# Reading a Binder Interface on an AraC-Type Domain, One Substitution at a Time

The target was an HTH araC/xylS-type domain-containing protein from Clostridium; domains of this family typically bind DNA.

Target sequence: MELVKNSQDIETYSVDNYEKMLIIQSLKYIEEFYSTATLLELSEKLNQPDYKFSKFIKIHTKMTFKELLKEKKLSKAVELIKLTEYSIIEIIEFVGYENPTYFYKIFKKKFGMTPREYKMNRINNFRFT

Starting minibinder, 86 residues: MTDEDYYDRALVYFEEFIDSVEEGDRKDAEKSRSIILESLRNIKDVDLRESAILLFQKGLEEKDVDYDLAIELKEDLERQMDEVLN

Predicted complex (target, then binder):
Amino acid sequence: MELVKNSQDIETYSVDNYEKMLIIQSLKYIEEFYSTATLLELSEKLNQPDYKFSKFIKIHTKMTFKELLKEKKLSKAVELIKLTEYSIIEIIEFVGYENPTYFYKIFKKKFGMTPREYKMNRINNFRFT
Amino acid sequence: MTDEDYYDRALVYFEEFIDSVEEGDRKDAEKSRSIILESLRNIKDVDLRESAILLFQKGLEEKDVDYDLAIELKEDLERQMDEVLN
């Protein structure tokens, strides 16, 4: 095997590990700070140029930074509906949304029902399996 | 940062802006708008800068949320970037 081929393989492996570390750190940040996280703050924390970091996230996760936040916020909203007696409005505020109409729209798109319907199914143990 | 870098930054934050407006997140929308305009003002090629400012401002200065217009403008800006940089 040619030496140049092996050098390129070693270099590629090191870049892949560094990139995996950046993704892991980004997902941990989103997990902890989803309600307030911004692209600018995370990119600064990781010492990455924000516009290149945005592209990097999209390439490696197939999702934009805002899409990742949206998924985390919806996941946390479902968790709060299941585990607490908070009102839907309180849950919307907790996960960091200002617009209840928007929240209802994205929730219904993802889960096939409104947050209110989801909560009522939990209370009544009602299922359409 | 090159003119391409500044234009690319503006495109990234235009996407952030569109999403923030749809979400009703006025604080993040305003921050994104500020970053877009700052990035565009740093473009050195006068013709590119002025055309980009005109296109971006159309979507940034709407008083009401116009998601369809914002998407159309984003597509136009992506075409402009491809034409200038390729």
């Amino acid at each position: 095997m040619e030496l140049v081929k092996n050098s390129q393989d070693i270099e590629t492996y090191s870049v892949d590990n560094y990139e995996k570390m950046l993704i892991i750190q980004s997902l941990k940040y989103i997990e902890e700070f989803y309600s307030t996280a911004t692209l600018l703050e995370l990119s600064e924390k990781l010492n990455q140029p924000d516009y290149k970091f945005s592209k990097f996230i999209k390439i490696h996760t197939k999702m934009t930074f805002k899409e990742l936040l949206k998924e985390k916020k919806l996941s946390k909203a479902v968790e709060l509906i299941k585990l607490t007696e908070y009102s839907i409005i309180e849950i919307i505020e907790f996960v960091g949304y200002e617009n209840p109409t928007y929240f209802y729209k994205i929730f219904k798109k993802k889960f096939g029902m409104t947050p209110r319907e989801y909560k009522m199914n939990r209370i009544n143990n009602f299922r359409f399996t | 940062m090159t003119d391409e870098d500044y234009y690319d930054r503006a495109l990234v934050y235009f996407e952030e802006f569109i999403d923030s407006v749809e979400e009703g997140d006025r604080k993040d929308a305003e921050k994104s708008r500020s970053i877009i305009l700052e990035s565009l003002r740093n473009i050195k090629d006068v013709d590119l800068r002025e055309s980009a400012i005109l296109l971006f401002q159309k979507g940034l200065e709407e008083k009401d949320v116009d998601y369809d217009l914002a998407i159309e403008l984003k597509e136009d800006l992506e075409r402009q970037m491809d034409e200038v940089l390729n």

Every structure here was modelled, and every effect on binding was computed from those models; nothing was measured.

The binder used mainly its first helix, which lay across two neighboring patches of the target. At the first patch, the target offered Leu39, Asp50, Tyr51, Ser54 and Lys55. Around Tyr51 sat the binder's Met1, Asp5, Asp8, Arg9 and Val12. Arg9 also formed a salt bridge with the target's Asp50, Asp8 formed one with Lys55, and the binder's Tyr13 touched Leu39 and hydrogen-bonded to Asp50.

The second patch centered on the target's Lys66, with Tyr97 and Tyr102 close by. Here the binder supplied Glu16, Asp19, Ser20 and Glu23 from helix 1 and Asp28 from helix 2. Glu22 reached the target's Tyr102 and Lys105. In each trial below, the parent sequence is the best design up to that point.

## 1. Valine 12 to serine

The first variant carried valine 12 to serine, and it was a far poorer predicted binder, so the starting design remained the parent sequence. Val12, in the middle of helix 1, had rested against the target's Tyr51 and Ser54. With serine there, the model no longer gave a dependable placement of the binder, so no new contacts could be read. Serine is smaller and more polar than valine, and the loss of greasy surface beside Tyr51 probably hurt.

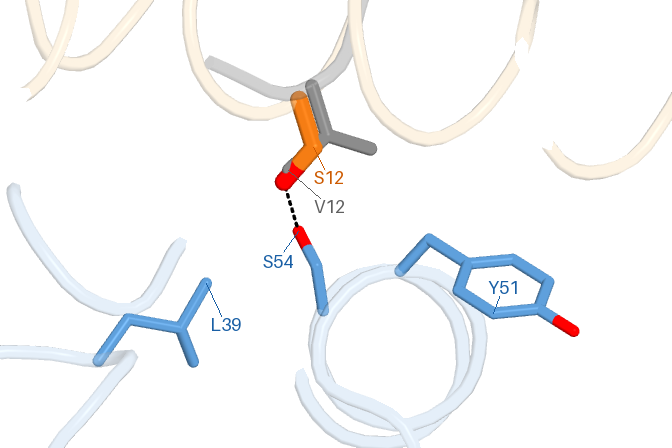
Valine 12 to serine, with the old side chain in gray, the new one in orange, and the target's Leu39, Tyr51 and Ser54 in blue. Here and below, any dashes link polar atoms that lie close in one sampled model; the text follows the consensus of the predictions, so the two can differ.

## 2. Arginine 9 to leucine, with glutamate 22 to glutamine

This variant paired arginine 9 to leucine with glutamate 22 to glutamine. Predicted affinity fell sharply, and the parent sequence was unchanged. Arg9 had bridged to the target's Asp50 and touched Tyr51; Glu22 had touched Tyr102 and bridged to Lys105. Both substitutions removed a charge that had an opposite partner on the target, which may explain the fall. The binding pose became unreliable, and the pair did not show which change mattered more.

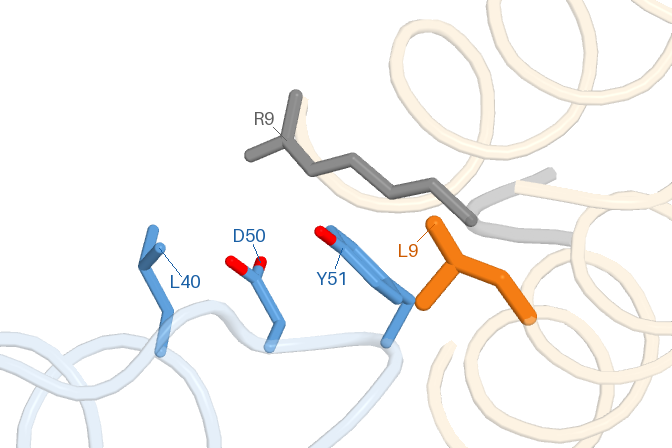
Arginine 9 to leucine, shown with the target's Leu40, Asp50 and Tyr51.

## 3. Aspartate 5 to threonine

Aspartate 5 to threonine, near the start of helix 1, was predicted to impair binding severely, and it was not carried forward. Asp5 had lain against the target's Tyr51, and the variant gave no trustworthy pose to compare. Threonine lacks aspartate's negative charge, but Asp5 had no charged partner in the model, so its single contact does not explain so large a drop.

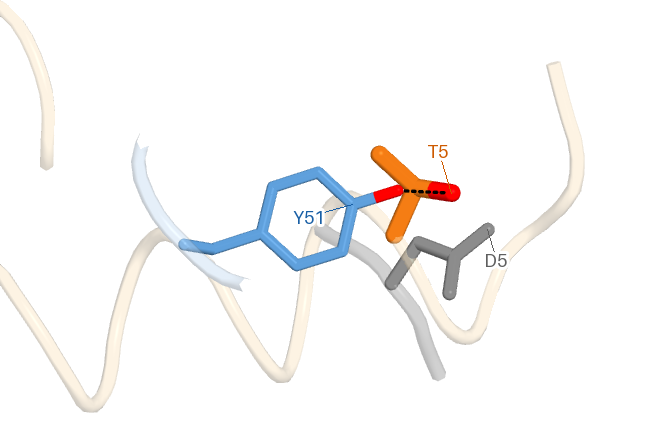
Aspartate 5 to threonine, beside the target's Tyr51.

## 4. Tyrosine 13 to tryptophan, with glutamate 50 to lysine

Here tyrosine 13 to tryptophan was combined with glutamate 50 to lysine. The variant ranked higher than the starting design and became the new parent sequence. Tyr13 had touched the target's Leu39 and hydrogen-bonded to Asp50. Trp13 kept both interactions and added contact with Leu40, as might be expected of a larger aromatic side chain facing leucines.

Residue 50, in helix 3, had no steady contact with the target before or after. Tryptophan is therefore the easier change to connect with the gain, but the two were not tested apart. Nearby contacts also shifted: Val12 now met Lys55 instead of Ser54, and Glu23 lost its contact with Tyr97.

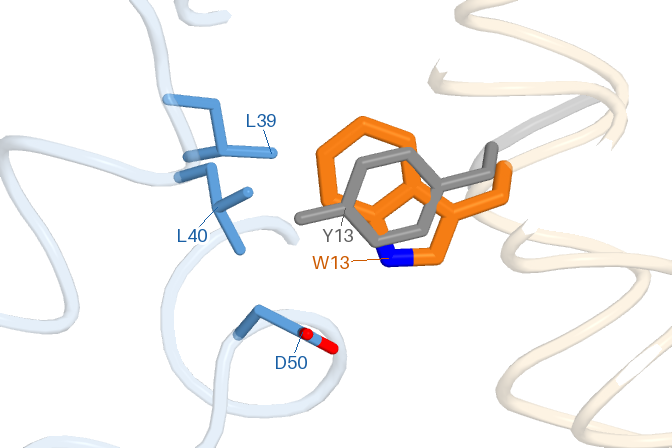
Tyrosine 13 to tryptophan, with the target's Leu39, Leu40 and Asp50.

## 5. Serine 20 to histidine, with glutamate 23 to phenylalanine

Serine 20 to histidine and glutamate 23 to phenylalanine were made together, and the result was predicted to weaken binding greatly. The parent sequence stayed in place. Ser20 had hydrogen-bonded to the target's Lys66, and Glu23 had formed a salt bridge with the same lysine. His20 still touched Lys66 but without the hydrogen bond, while Phe23 turned to Lys70 and Ile106. Asp25 of the binder picked up a salt bridge with Lys66, yet Glu22 lost its contacts with Tyr102 and Lys105. A likely factor is that phenylalanine cannot pair with a lysine's charge as glutamate does.

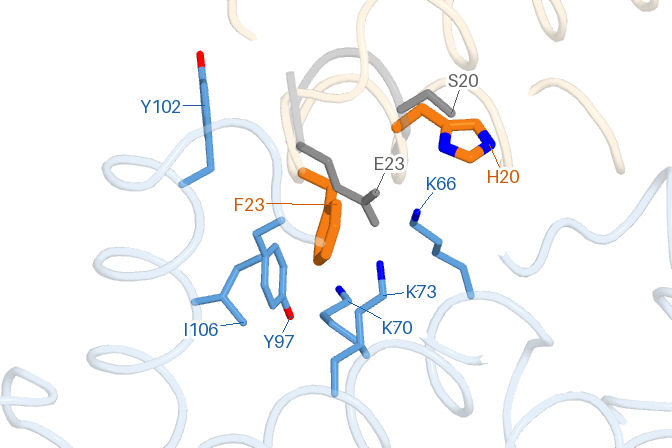
Serine 20 to histidine and glutamate 23 to phenylalanine, near the target's Lys66, Lys70, Lys73, Tyr97, Tyr102 and Ile106.

## 6. Arginine 9 to leucine

Arginine 9 to leucine, now alone and beside Trp13, ranked far lower than the parent sequence and was dropped. In the parent, Arg9 bridged to the target's Asp50 and lay against Tyr51. Leucine can offer greasy contact but no positive charge, so the lost pairing with Asp50 is a reasonable suspect. The model again failed to place the binder dependably. This time no second substitution shared the blame.

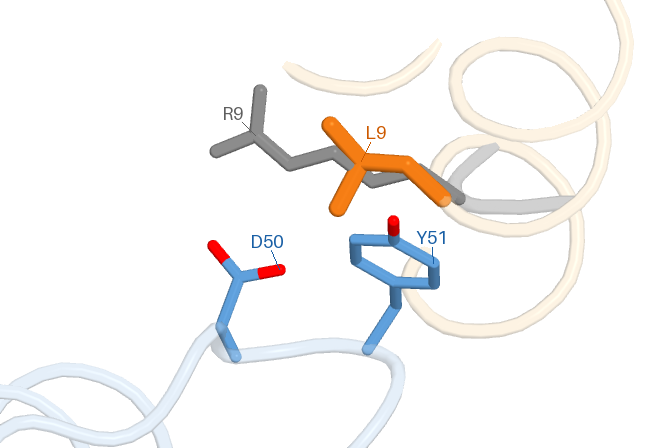
Arginine 9 to leucine, laid onto the parent's pose, with the target's Asp50 and Tyr51.

## 7. Serine 20 to arginine

With serine 20 to arginine, predicted affinity fell by a large margin, and the parent sequence held. Ser20's hydrogen bond to the target's Lys66 disappeared, and Arg20 made only slight contact with that lysine. The binder's Glu23 also lost its salt bridge to Lys66. Arginine and lysine are both positively charged, so repulsion probably contributed.

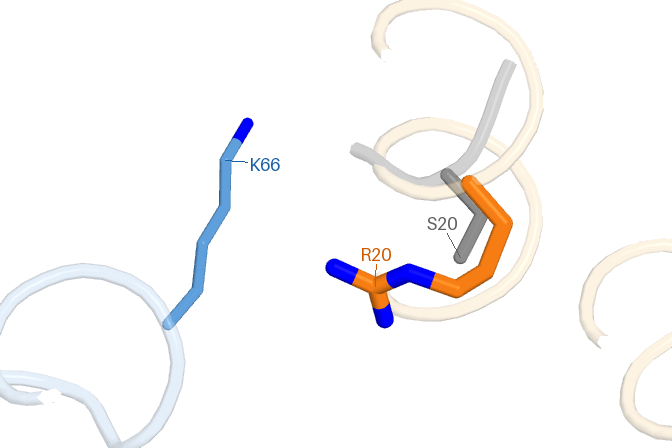
Serine 20 to arginine, facing the target's Lys66.

## 8. Valine 12 to methionine, with glutamate 16 to glutamine

Valine 12 to methionine and glutamate 16 to glutamine together made a poorer predicted binder, a clear loss but a smaller one than the near-total failures of other variants. The parent sequence was kept. Met12 reached more of the target than Val12 had, touching Leu39, Asp50, Tyr51 and Ser54 but no longer Lys55. Gln16 kept its contact with Lys66 and lost the one with Leu39. Glutamine also lacks glutamate's negative charge, which may suit a lysine less well. More contacts at position 12 did not bring a better ranking, and the pair leaves the cause open.

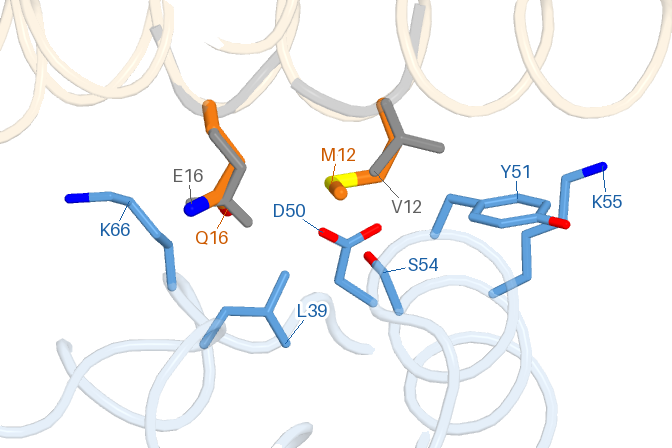
Valine 12 to methionine and glutamate 16 to glutamine, with the target's Leu39, Asp50, Tyr51, Ser54, Lys55 and Lys66.

## 9. Glutamate 23 to lysine

Glutamate 23 to lysine, a full reversal of charge, was predicted to impair binding severely and was set aside. Glu23 had bridged to the target's Lys66 and touched Tyr102. Lys23 still touched Tyr102, and its backbone hydrogen-bonded to Asn99, but its side chain now placed a positive charge near Lys66. That repulsion is the likeliest reason for the loss. Ser20's hydrogen bond to Lys66 vanished as well.

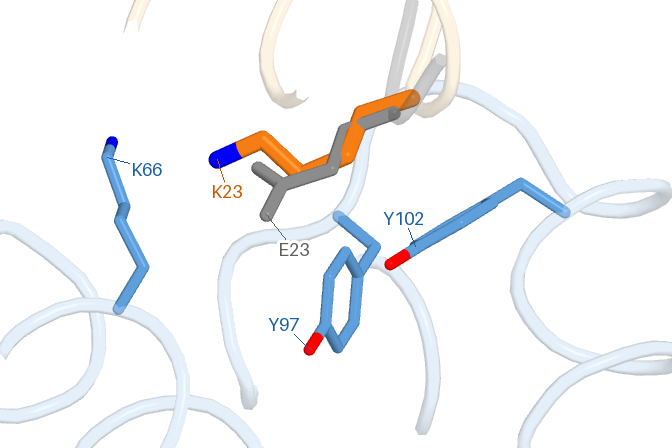
Glutamate 23 to lysine, with the target's Lys66, Tyr97 and Tyr102.

## 10. Arginine 9 to lysine, with lysine 31 to tyrosine

This variant joined arginine 9 to lysine with lysine 31 to tyrosine, and it ranked far below the parent sequence, which stayed as it was. Lys9 remained against the target's Tyr51 but no longer bridged to Asp50, although lysine carries the same charge as arginine. Tyr31, in helix 2, kept Lys31's contact with Leu40. Elsewhere, Trp13 lost Leu39, while Glu16 gained a salt bridge with Lys66. The missing Asp50 bridge may have contributed, but the double change prevents a firm assignment.

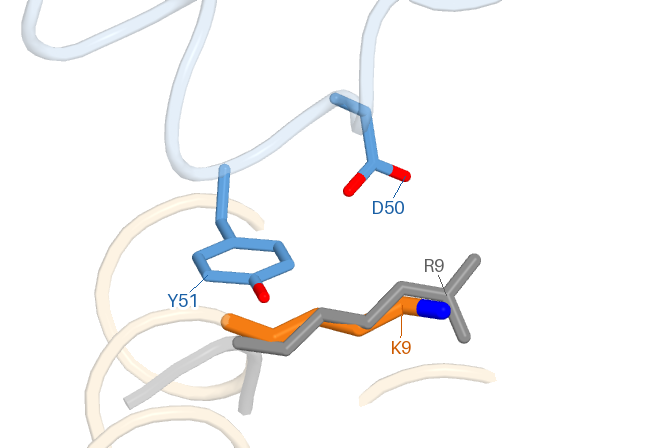
Arginine 9 to lysine, with the target's Asp50 and Tyr51.

## 11. Serine 20 to histidine, with aspartate 28 to alanine

Serine 20 to histidine was tried again, now with aspartate 28 to alanine. The combination was predicted to weaken binding greatly, so neither change was retained. Both parent residues had served the target's Lys66, Ser20 through a hydrogen bond and Asp28, in helix 2, through a salt bridge. His20 grazed the lysine and Ala28 had no steady contact. Losing two polar partners of one charged residue plausibly explains much of the drop, without dividing it between them.

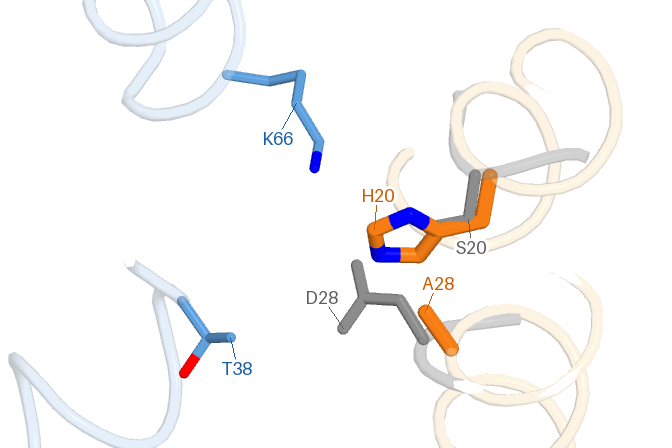
Serine 20 to histidine and aspartate 28 to alanine, near the target's Thr38 and Lys66.

## 12. Tryptophan 13 to tyrosine, with glutamate 23 to isoleucine

Tryptophan 13 to tyrosine, which restored the original residue, came with glutamate 23 to isoleucine. The variant was a far poorer predicted binder, and Trp13 and Glu23 both stayed. Tyr13 kept the target's Leu39 and Asp50 but gave up Leu40. Ile23 touched only Ile106, losing the salt bridge to Lys66 and the contact with Tyr102. New interactions appeared, from Glu15 to Lys58 and from Asp19 to Thr64, without rescuing the ranking. Isoleucine's lack of charge beside Lys66 probably hurt, but the tyrosine's share is unknown.

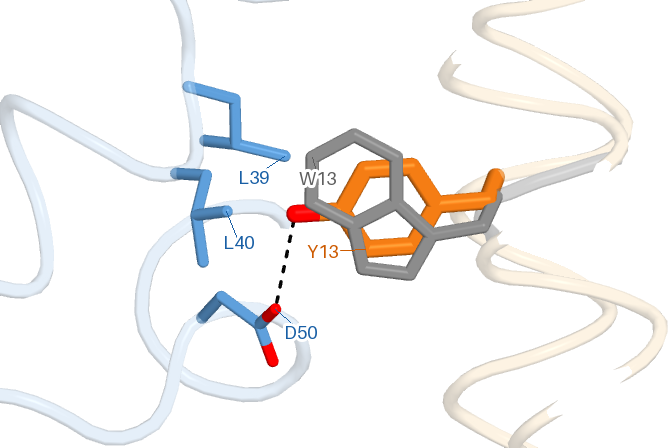
Tryptophan 13 to tyrosine, with the target's Leu39, Leu40 and Asp50.

## 13. Isoleucine 18 to valine

Isoleucine 18 to valine was predicted to improve binding, and it became part of the new parent sequence. Residue 18 lies in helix 1 but had no steady contact with the target in either form. Around it, Val12 moved from Lys55 to Ser54, Glu23 regained Tyr97, and Ile35 lost Leu40. Valine is slightly smaller than isoleucine, but these mixed shifts do not explain the gain.

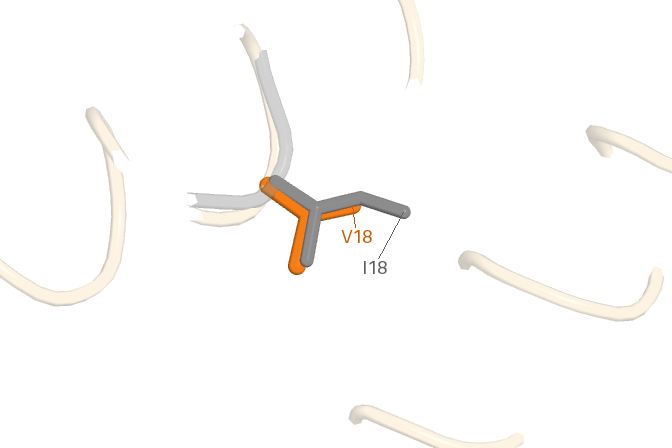
Isoleucine 18 to valine, a position with no target residue close by.

## 14. Glutamate 23 to leucine, with aspartate 28 to leucine

Glutamate 23 to leucine and aspartate 28 to leucine together sent predicted affinity down steeply, and the parent sequence was unchanged. Both acids had formed salt bridges with the target's Lys66, and Glu23 had also touched Tyr97 and Tyr102. The variant had no dependable pose. Two negative charges were exchanged for greasy side chains beside a lysine, a likely source of trouble.

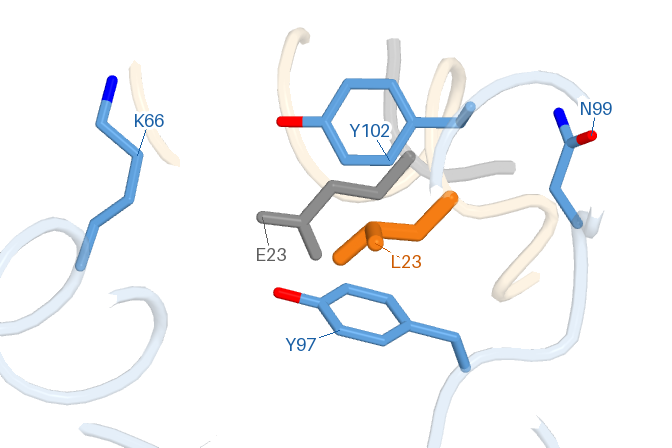
Glutamate 23 to leucine, with the target's Lys66, Tyr97, Asn99 and Tyr102.

## 15. Arginine 9 to alanine

Arginine 9 to alanine was predicted to impair binding by a wide margin, and Arg9 was kept. Alanine is small and uncharged, so it could replace neither the salt bridge to the target's Asp50 nor, in all likelihood, the contact with Tyr51. As with leucine alone, the modelled pose became unreliable.

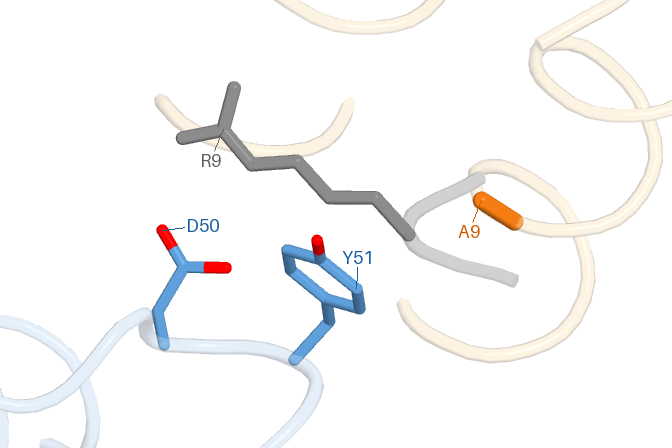
Arginine 9 to alanine, laid onto the parent's pose, with the target's Asp50 and Tyr51.

## 16. Valine 12 to asparagine, with tryptophan 13 to methionine

Valine 12 to asparagine and tryptophan 13 to methionine were introduced side by side, and the variant ranked far lower than the parent sequence, which was retained. Asn12 gained a hydrogen bond to the target's Ser54 but lost Tyr51. Met13 touched only Leu40, giving up Leu39 and both interactions with Asp50. Methionine is neither aromatic nor a good hydrogen-bonding partner, which may account for part of the loss; the two effects cannot be separated.

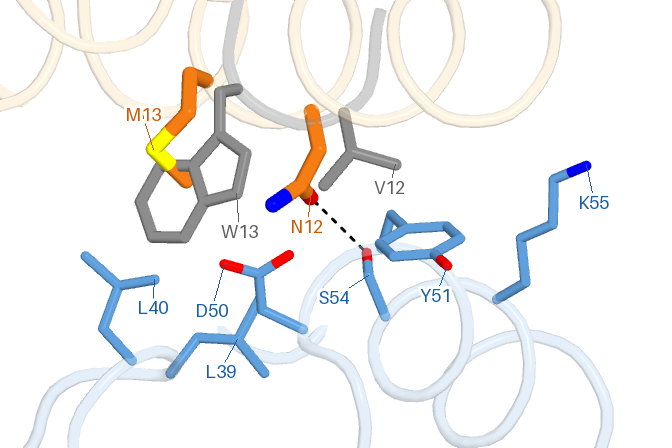
Valine 12 to asparagine and tryptophan 13 to methionine, with the target's Leu39, Leu40, Asp50, Tyr51, Ser54 and Lys55.

## 17. Leucine 11 to methionine, with glutamine 80 to leucine

Leucine 11 to methionine, in helix 1, and glutamine 80 to leucine, in helix 4, left predicted affinity essentially level, so the parent sequence was not replaced. Neither position had steady contact with the target before or after, which fits the flat result. Val12 gained Lys55 and Glu23 lost Tyr97, with no visible effect on the ranking.

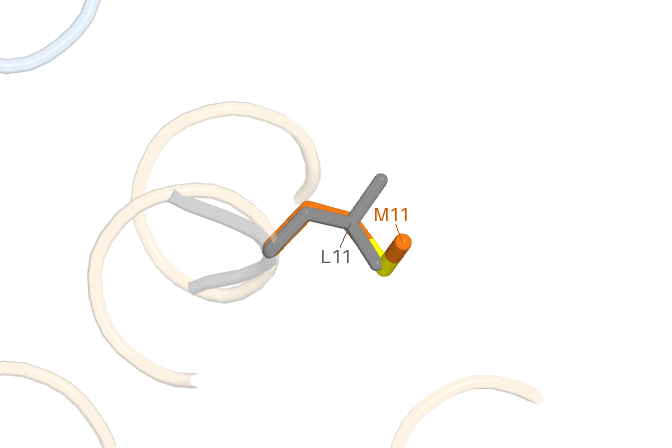
Leucine 11 to methionine, a position with no target residue close by.

## The final design

The best design was the parent sequence set by isoleucine 18 to valine. It differed from the start by Trp13, Val18 and Lys50, and it was a far better predicted binder than the starting design.

Final sequence: MTDEDYYDRALVWFEEFVDSVEEGDRKDAEKSRSIILESLRNIKDVDLRKSAILLFQKGLEEKDVDYDLAIELKEDLERQMDEVLN

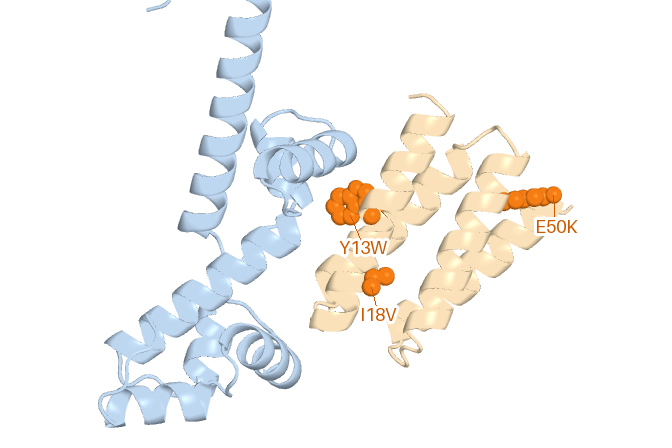
The whole final complex, with the target in pale blue, the binder in pale orange, and the side chains that differ from the start as orange spheres.

## What this target wants from a binder

The predictions favor a first helix that serves both patches at once. At the first, the target's Asp50 and Tyr51 call for arginine at binder position 9: leucine and alanine each failed there alone, and lysine failed in company with another change. Position 12 favors valine. Serine alone was far worse, while methionine and asparagine also lost ground, though each had a partner. Aspartate at position 5 appears important too, for reasons the contacts leave unclear.

Position 13 favors a large aromatic that can touch the target's Leu39 and Leu40 and hydrogen-bond to Asp50. Tryptophan looks best, although it was never tested by itself.

At the second patch, the target's Lys66 calls for negative or small polar partners. Glutamate at position 23 is strongly favored over lysine, and greasy replacements did badly in every pairing. Serine at position 20 is favored over arginine, and probably over histidine. Aspartate at position 28 also appears useful, but it was only changed alongside other residues. What to avoid is added positive charge near Lys66, or the loss of the acids around it.

Finally, contact counts alone are a weak guide. Methionine at position 12 reached more of the target and ranked lower, while valine at position 18 touched none of it and ranked higher. Positions away from the interface can matter, and the only way to know is to test them.